Tuning a minibinder against a Chitinophaga WD40 repeat protein

The target, from a Chitinophaga WD40 repeat domain-containing protein: MILSLHSSIEFPEIPSASGIEYHNGLFYIAGDDACCIYCLDDDFALVSVTPIPGPDQYRIPKKEKKDWESLAIVGTEGNKALLLLGSGSRSPQRDYAAIWDFGQESPLIEDLGPFYRQLRNEGLTELNIEAATAFGTGILLGNRGHKEHPYNTLIHSSVTDIWKSPASIHYSQLILPEETTGFTGISGLAWWPERDWLFFTASSEDTANVYDDGAIGESRVGLIRNASAALLKDMVWPDEWIPLESISPVFFKKKIESICLRETGNTPELILVADNDDGSSHLFRLLMKI

The starting 83-residue minibinder: SDEEDRIDALARAMRPVFLALRKELAVLRDSVESEAGKAVYRALRQLADALEDAFNDELIRLFYRAHRRRRRDRRRRRRRRRR

Predicted structure:
Amino acid sequence: MILSLHSSIEFPEIPSASGIEYHNGLFYIAGDDACCIYCLDDDFALVSVTPIPGPDQYRIPKKEKKDWESLAIVGTEGNKALLLLGSGSRSPQRDYAAIWDFGQESPLIEDLGPFYRQLRNEGLTELNIEAATAFGTGILLGNRGHKEHPYNTLIHSSVTDIWKSPASIHYSQLILPEETTGFTGISGLAWWPERDWLFFTASSEDTANVYDDGAIGESRVGLIRNASAALLKDMVWPDEWIPLESISPVFFKKKIESICLRETGNTPELILVADNDDGSSHLFRLLMKI
Amino acid sequence: SDEEDRIDALARAMRPVFLALRKELAVLRDSVESEAGKAVYRALRQLADALEDAFNDELIRLFYRAHRRRRRDRRRRRRRRRR
């Protein structure tokens, strides 16, 4: 596959985007304010802001706030919903989901405590869910490791309503191509069901100083073909692994936080979001040639 | 590749072993009452975590080696076809 940059767009109105999804000509974005869903139209104009129910996040210390780190579109034809997931990185405040049935006025909050407890008990002891996508009849989650436990795990649930009941879960370790020093972790997932292609984004930490954790590094797009069969395995390697700087210098030191697929005619566009240094959001539109 | 499939099969075979070990350590954690018993639990938990991490690191290394061999073999085939 060949990727090219169509455009990049800044949104000062959207605080530090952490997740994006696309449904029926609309984009839905979560930011680090944890309070709202920002909606763009298909021309990338902000058209609405929808509150997420919950206590006033401005009165809560930042590391005790909820974090909506991943989004997915779930459900059946004609009955779709937006799912927002907390990372699980701090319990219990990050063990929640918000689900917005598009036929309803506002999202509802659901408790992921039992589901995330199952994941932790099964080996994901430092849980950090940063990616989500619909996959098959269920949902695929991405758990991002870190320098001290450098494992990226794909978590396939057979059902989308993971807050309701125990699910059949399969774990695949995502093996990323060897890089220089530091850690590279998953940040976004997007499944293209018509071709059974799984796109993912990953970002590395800057390794110029081995003691300097959390520095902004380079970002990549990965592709897994025949994804439904590939994710039956316990270890998965990407078929394609593309440094975003190789597509455009605009990606220099940009940490990509999420990806979605924008529907077009035959080939979707890849839509990427990053957190800007100034606390605003940056959106990148990539064209794909097969 | 057959080598990548064998490494994957090893990962799959060992997953229930590590899960069973985690379950038994959780039973021990909930059963110990003395400070000495709690210290034994912490030592065993640390050893179990180190073993699982070492195993995963070795599987990743083997998988990288298998991938590099596959790339090298494709380059050799391309050179032979050019002759």

The site consists mostly of target loops, where Tyr151, Ile175, Met235 and Trp237 offer nonpolar surface alongside charged residues such as Lys233 and Asp234. The binder's second helix lies along the nonpolar group, while its first runs from the target's Lys233 loop to Glu122, on a target helix. All structures and binding outcomes here are computational estimates, and none has been measured.

Step 1. Does Asp57→Ser/Ile60→Met compromise binding?

Prediction: Yes, binding is compromised. On helix 2, Asp57 hydrogen-bonds to target Tyr151, which the shorter serine only grazes. Met60 keeps target Tyr151 and Ile175 but gives up Gln173, and binder Asp53 loses its hydrogen bond to target His149. A looser fit in this region may be responsible. The starting design remains the baseline.

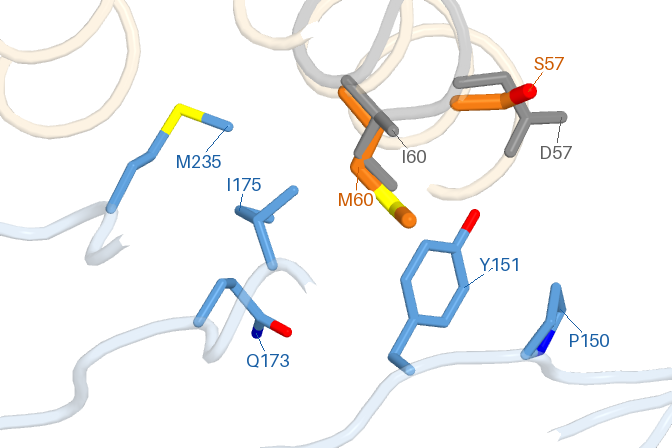
Asp57→Ser/Ile60→Met near target Tyr151, Gln173 and Ile175, with old side chains gray, new ones orange and target residues blue. Dashes in these pictures mark polar contacts in a single prediction; only those that persist from model to model count as bonds in the text.

Step 2. Would Lys23→Arg/Phe63→Ile be a gain or a loss for binding?

Prediction: A gain. Position 23, on helix 1, has no lasting target contact with either side chain. On helix 2, Phe63 rests against target Ile175, Met235 and Trp237, whereas isoleucine here meets only Trp237. Binder Arg12 also loses its salt bridge to target Asp234, so the contacts do not explain the gain. Both mutations enter the baseline.

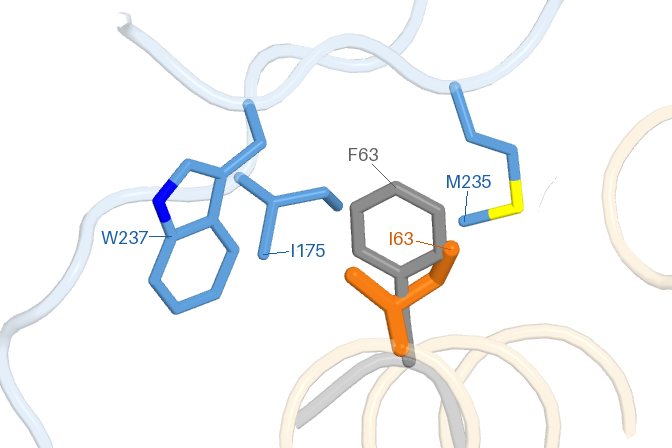
Phe63→Ile beside target Ile175, Met235 and Trp237.

Step 3. Is Asp53→Met/Leu59→Thr worth making?

Prediction: Probably not; binding is expected to fall sharply. In the baseline's second helix, Asp53 hydrogen-bonds to target His149 and Leu59 covers target Met235. The variant cannot be placed reliably, so its contacts are unknown. Small, polar threonine may be a poor partner for the target's methionine, though the two mutations are not separated here. Neither is kept.

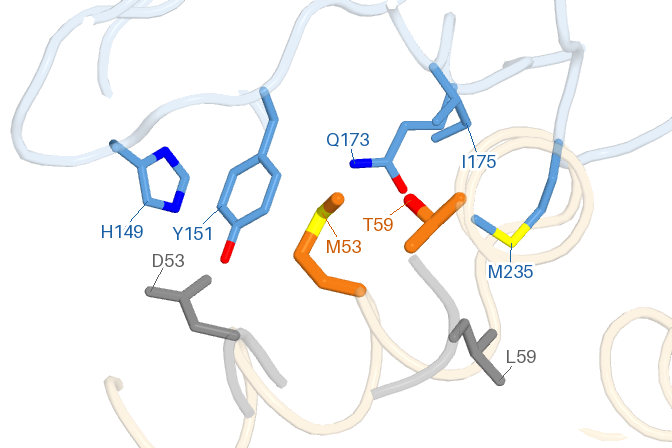
Asp53→Met/Leu59→Thr laid onto the earlier design's pose, near target His149, Tyr151 and Met235.

Step 4. Should I prioritize Arg22→Phe/Phe55→Leu when choosing binders to make?

Prediction: No, deprioritize it; modelled binding falls a long way. Arg22, on helix 1, touches target Gly123, while Phe55, on helix 2, has no consistent target partner. No trustworthy arrangement emerges for the variant. One possibility is that Phe55 supports the binder's own fold, which a smaller side chain could unsettle. The baseline stands.

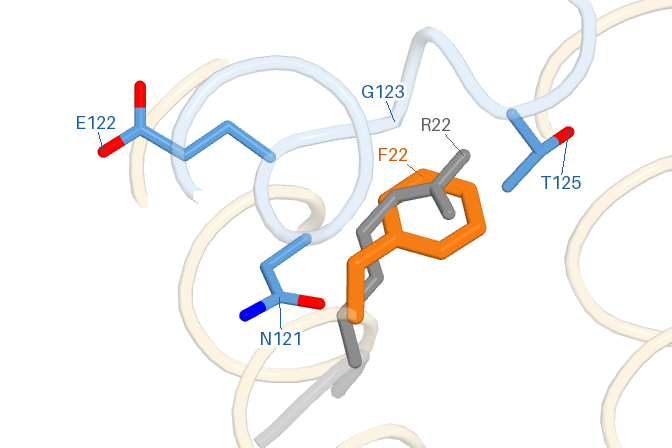
Arg22→Phe beside target Asn121, Glu122 and Gly123.

Step 5. How does Asp8→Asn/Asn56→Leu look for binding?

Prediction: Promising, with binding expected to improve. On helix 1, Asp8 hydrogen-bonds to the backbone of target Asp234 and Met235, but puts its negative charge close to that of Asp234. Neutral asparagine keeps the bonds without the repulsion. On helix 2, Leu56 retains the contact with target Tyr151 and also reaches Gln173, on a strand.

Binder Arg12 gains hydrogen bonds to target Leu232 and Asp234, although binder Asp5 loses its salt bridge to target Lys233 and binder Ile60 leaves target Gln173. Charge relief and added nonpolar packing could both contribute. The pair is carried forward.

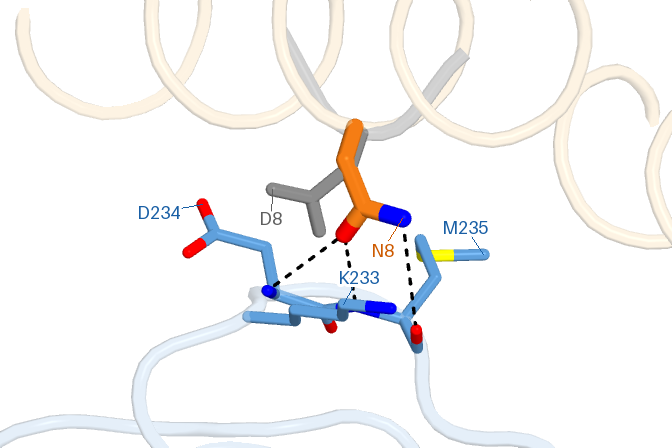
Asp8→Asn beside target Lys233, Asp234 and Met235.

Step 6. In what direction, if any, would Asn8→Arg/Ile60→Tyr move binding?

Prediction: Steeply downward. The mutations replace both the asparagine that bonds to the target's loop backbone and the isoleucine seated on target Tyr151 and Ile175. The larger replacements may not fit, but with no dependable model of the complex this is only an inference. The baseline is unchanged.

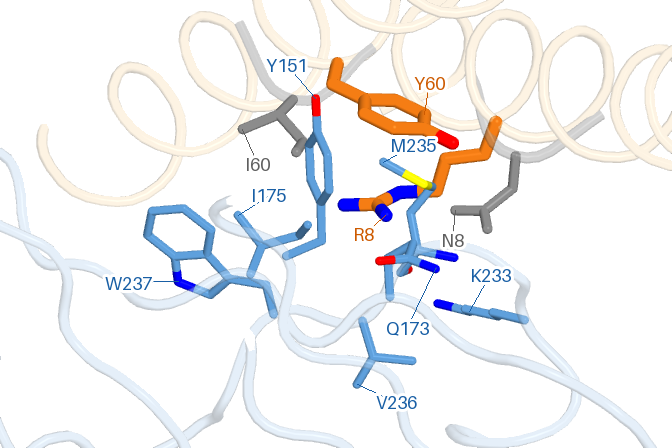
Asn8→Arg/Ile60→Tyr laid onto the earlier design's pose, near target Tyr151, Ile175, Lys233 and Met235.

Step 7. Can you tell me if Asp53→Ala/Tyr64→Lys compromises binding?

Prediction: It does not; computed binding is about the same. Ala53 gives up the hydrogen bonds to target His149 and Tyr151. Farther along helix 2, Lys64 loses tyrosine's contact with target Glu179 and its bonds to the backbone of Leu176 and Glu178, yet still lies against Ile175 and Trp237, presumably through its long hydrocarbon stem. These polar contacts appear dispensable, but without a gain the pair is not adopted.

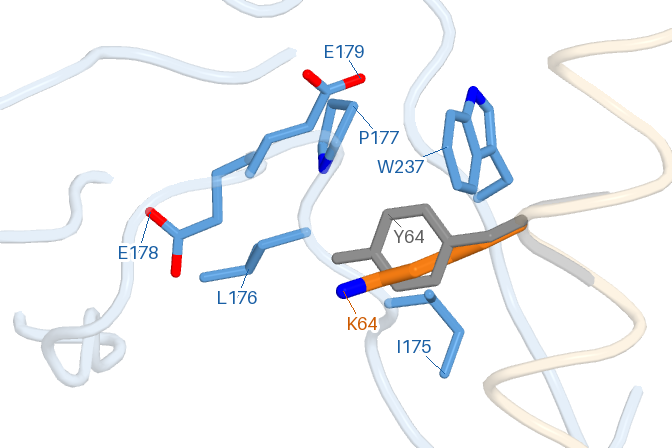
Tyr64→Lys beside target Ile175 through Glu179 and Trp237.

Step 8. Would Leu19→Phe/Ile60→Leu/Ile63→Leu be a gain or a loss?

Prediction: A large loss. In the baseline, Leu19 on helix 1 touches target Glu122, Ile60 meets target Tyr151 and Ile175, and Ile63 now spans target Ile175, Met235 and Trp237. The variant's position on the target is uncertain. Leucine's different branching could spoil the fit, or the ring at binder position 19 could be at fault. All three are set aside.

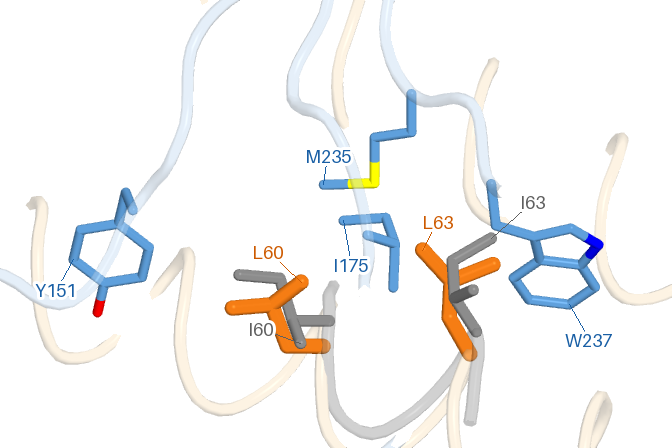
Ile60→Leu/Ile63→Leu near target Tyr151, Ile175, Met235 and Trp237.

Step 9. I am thinking about Arg22→Lys/Asp57→Thr. Is it worth it?

Prediction: Probably not; binding is predicted to fall. Lys22 trades arginine's packing against target Glu122 and Gly123 for a hydrogen bond to the Glu122 backbone. Thr57 still bonds to target Tyr151 but no longer rests against it. Elsewhere, binder Ala11 leaves target Met235, and hydrogen bonds to target His149 and Glu178 disappear. Reduced packing may outweigh the new bond. The baseline stays.

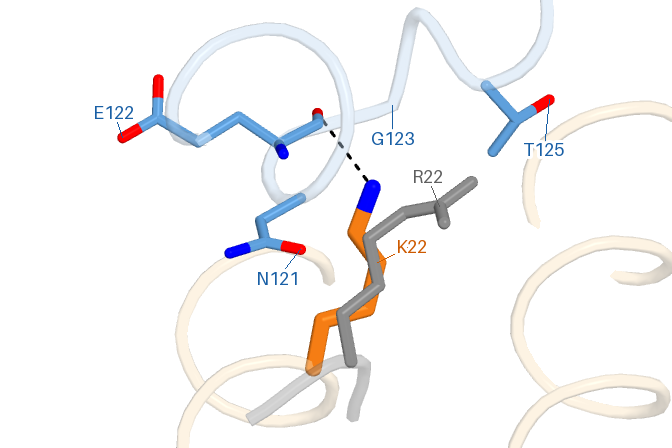
Arg22→Lys beside target Asn121, Glu122 and Gly123.

Step 10. Should Ala11→Val/Arg22→Phe/Arg68→Gln be a priority?

Prediction: No; expected binding drops greatly. Ala11, on helix 1, sits against target Asp234 and Met235, where branched valine may lack room. Glutamine cannot reproduce the salt bridge from Arg68, on helix 2, to target Glu179, and Phe22 replaces the arginine lying on target Glu122 and Gly123. No convincing complex is available to narrow down the cause, and none is retained.

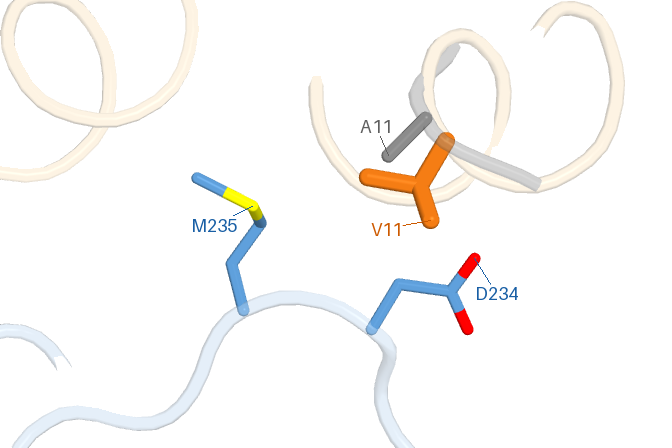
Ala11→Val laid onto the earlier design's pose, beside target Asp234 and Met235.

Step 11. How does Arg45→Met/Asp53→His look for binding?

Prediction: Unremarkable, with modelled binding roughly unchanged. Position 45, on helix 2, has no stable target contact before or after. His53 preserves the hydrogen bonds to target His149 and Tyr151 and adds packing against His149, again suggesting that binder position 53 is tolerant. The baseline is kept as it is.

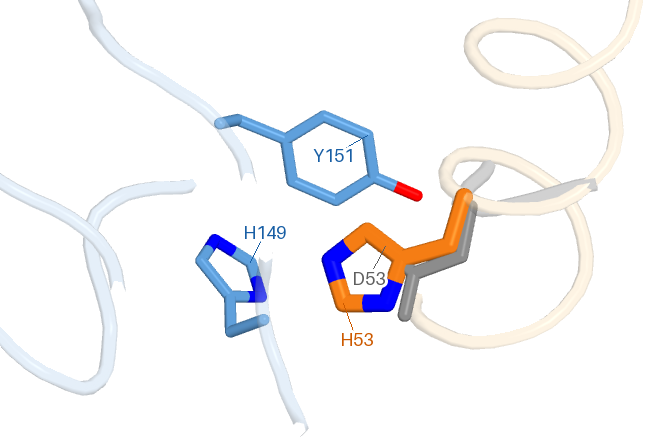
Asp53→His beside target His149 and Tyr151.

Step 12. Which way, if any, would Asn8→Trp/Arg15→Ala move binding?

Prediction: Far downward. The binder shifts to a different pose. Trp8 lands on target Tyr151, Gln173, Ile175 and Met235, a surface that helix 2 covers in the baseline. Ala15 meets target Pro177 and Trp237, whereas Arg15 hydrogen-bonds to target His170. Losing asparagine's bonds to the target backbone may free helix 1, with the big ring seeking nonpolar surface instead. The pair is dropped.

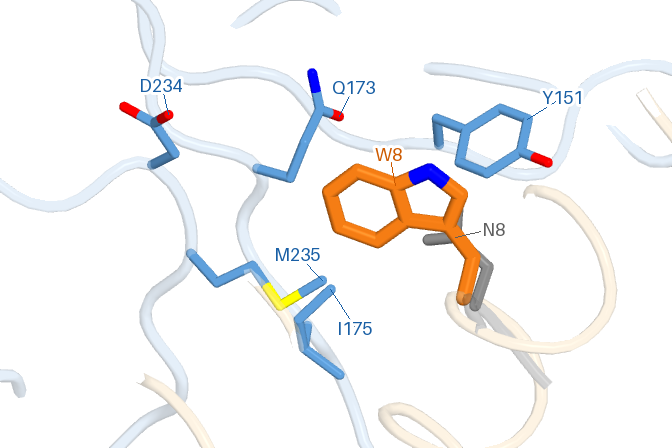
Asn8→Trp with the old binder laid onto the new pose, near target Tyr151, Gln173, Ile175 and Met235.

Step 13. Does Leu19→Phe/Tyr64→Leu compromise binding?

Prediction: Yes, severely. Phe19 keeps target Glu122 and adds Tyr171. Leu64 keeps target Ile175 and Trp237 but loses Glu179 and the backbone bonds to Leu176 and Glu178. Lysine sheds the same contacts in step 7 without a predicted cost, so these losses alone do not explain the result. Leu19→Phe also appears in step 8, making it a suspect, although it is not tested alone. The baseline holds.

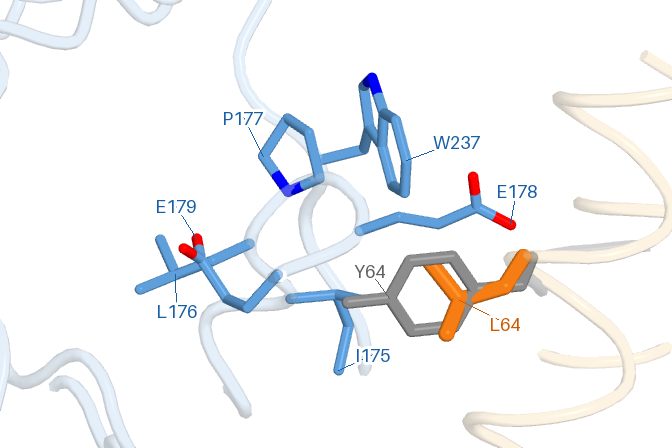
Tyr64→Leu beside target Ile175 through Glu179 and Trp237.

Step 14. Would Val17→Pro/Arg22→Phe/Asp53→Met be a gain or a loss?

Prediction: A gain. Phe22 lies on target Glu122 and Gly123, as arginine does. Met53 exchanges the hydrogen bond to target His149 for packing against it and keeps its contacts with target Tyr151. Position 17, on helix 1, has no regular target contact either way.

Binder Arg23 now forms a salt bridge with target Glu122, and binder Ala26 and Arg29 reach target Asn121, while binder Arg12 gives up a salt bridge to target Asp234. Proline often bends helices and may bring this stretch closer, though no single mutation can be credited. Phe22 and Met53 both occur in earlier large predicted losses, so their companions appear to matter. All three are kept.

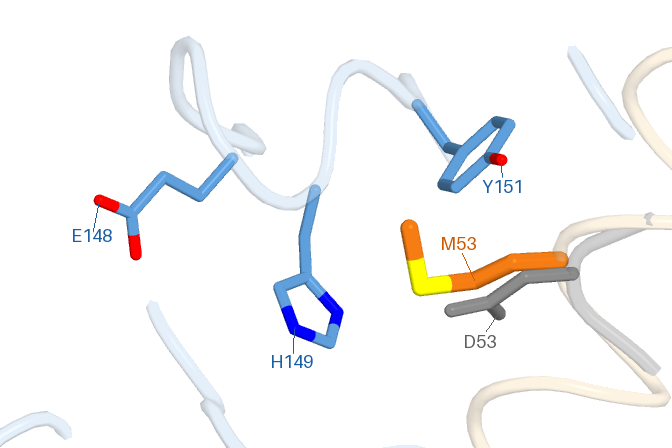
Asp53→Met beside target Glu148, His149 and Tyr151.

The best design overall carries Asp8→Asn/Val17→Pro/Arg22→Phe/Lys23→Arg/Asp53→Met/Asn56→Leu/Phe63→Ile. Its interface is modelled with confidence, and it is predicted to bind far better than the start.

Its sequence: SDEEDRINALARAMRPPFLALFRELAVLRDSVESEAGKAVYRALRQLADALEMAFLDELIRLIYRAHRRRRRDRRRRRRRRRR

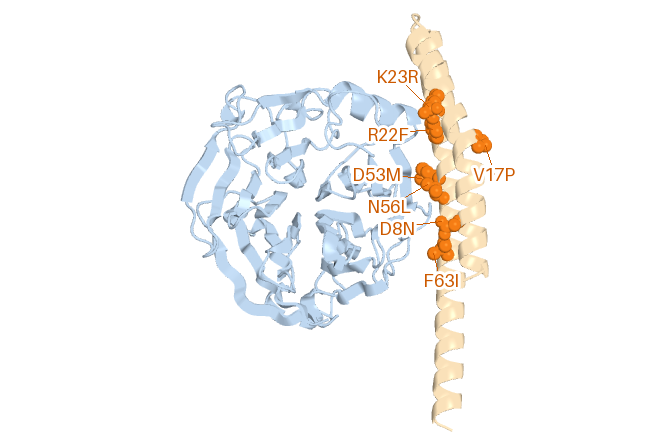
The whole final complex, with the target pale blue, the binder pale orange and side chains that differ from the start as orange spheres.

What does this target want from a binder?

The predictions favor a nonpolar face on helix 2, with Leu56, Leu59, Ile60, Ile63 and Tyr64 covering target Tyr151, Ile175, Met235 and Trp237, and binder Asp57 hydrogen-bonding to that target tyrosine. Binder position 53 is more forgiving, accepting aspartate, alanine, histidine or methionine in suitable combinations.

On helix 1, they favor a compact, neutral hydrogen-bonding residue at position 8 for the target backbone at Asp234 and Met235, a small Ala11, and leucine at 19. In the best model, binder Phe22, Arg23, Ala26 and Arg29 engage target Asn121 through Gly123, with positive charge facing Glu122.

They argue against negative charge or bulk at binder position 8, a ring at 19, a small polar residue at 59, and replacing Phe55, Asp57 or Ile60. Each of these cautions rests on mutations made in combination.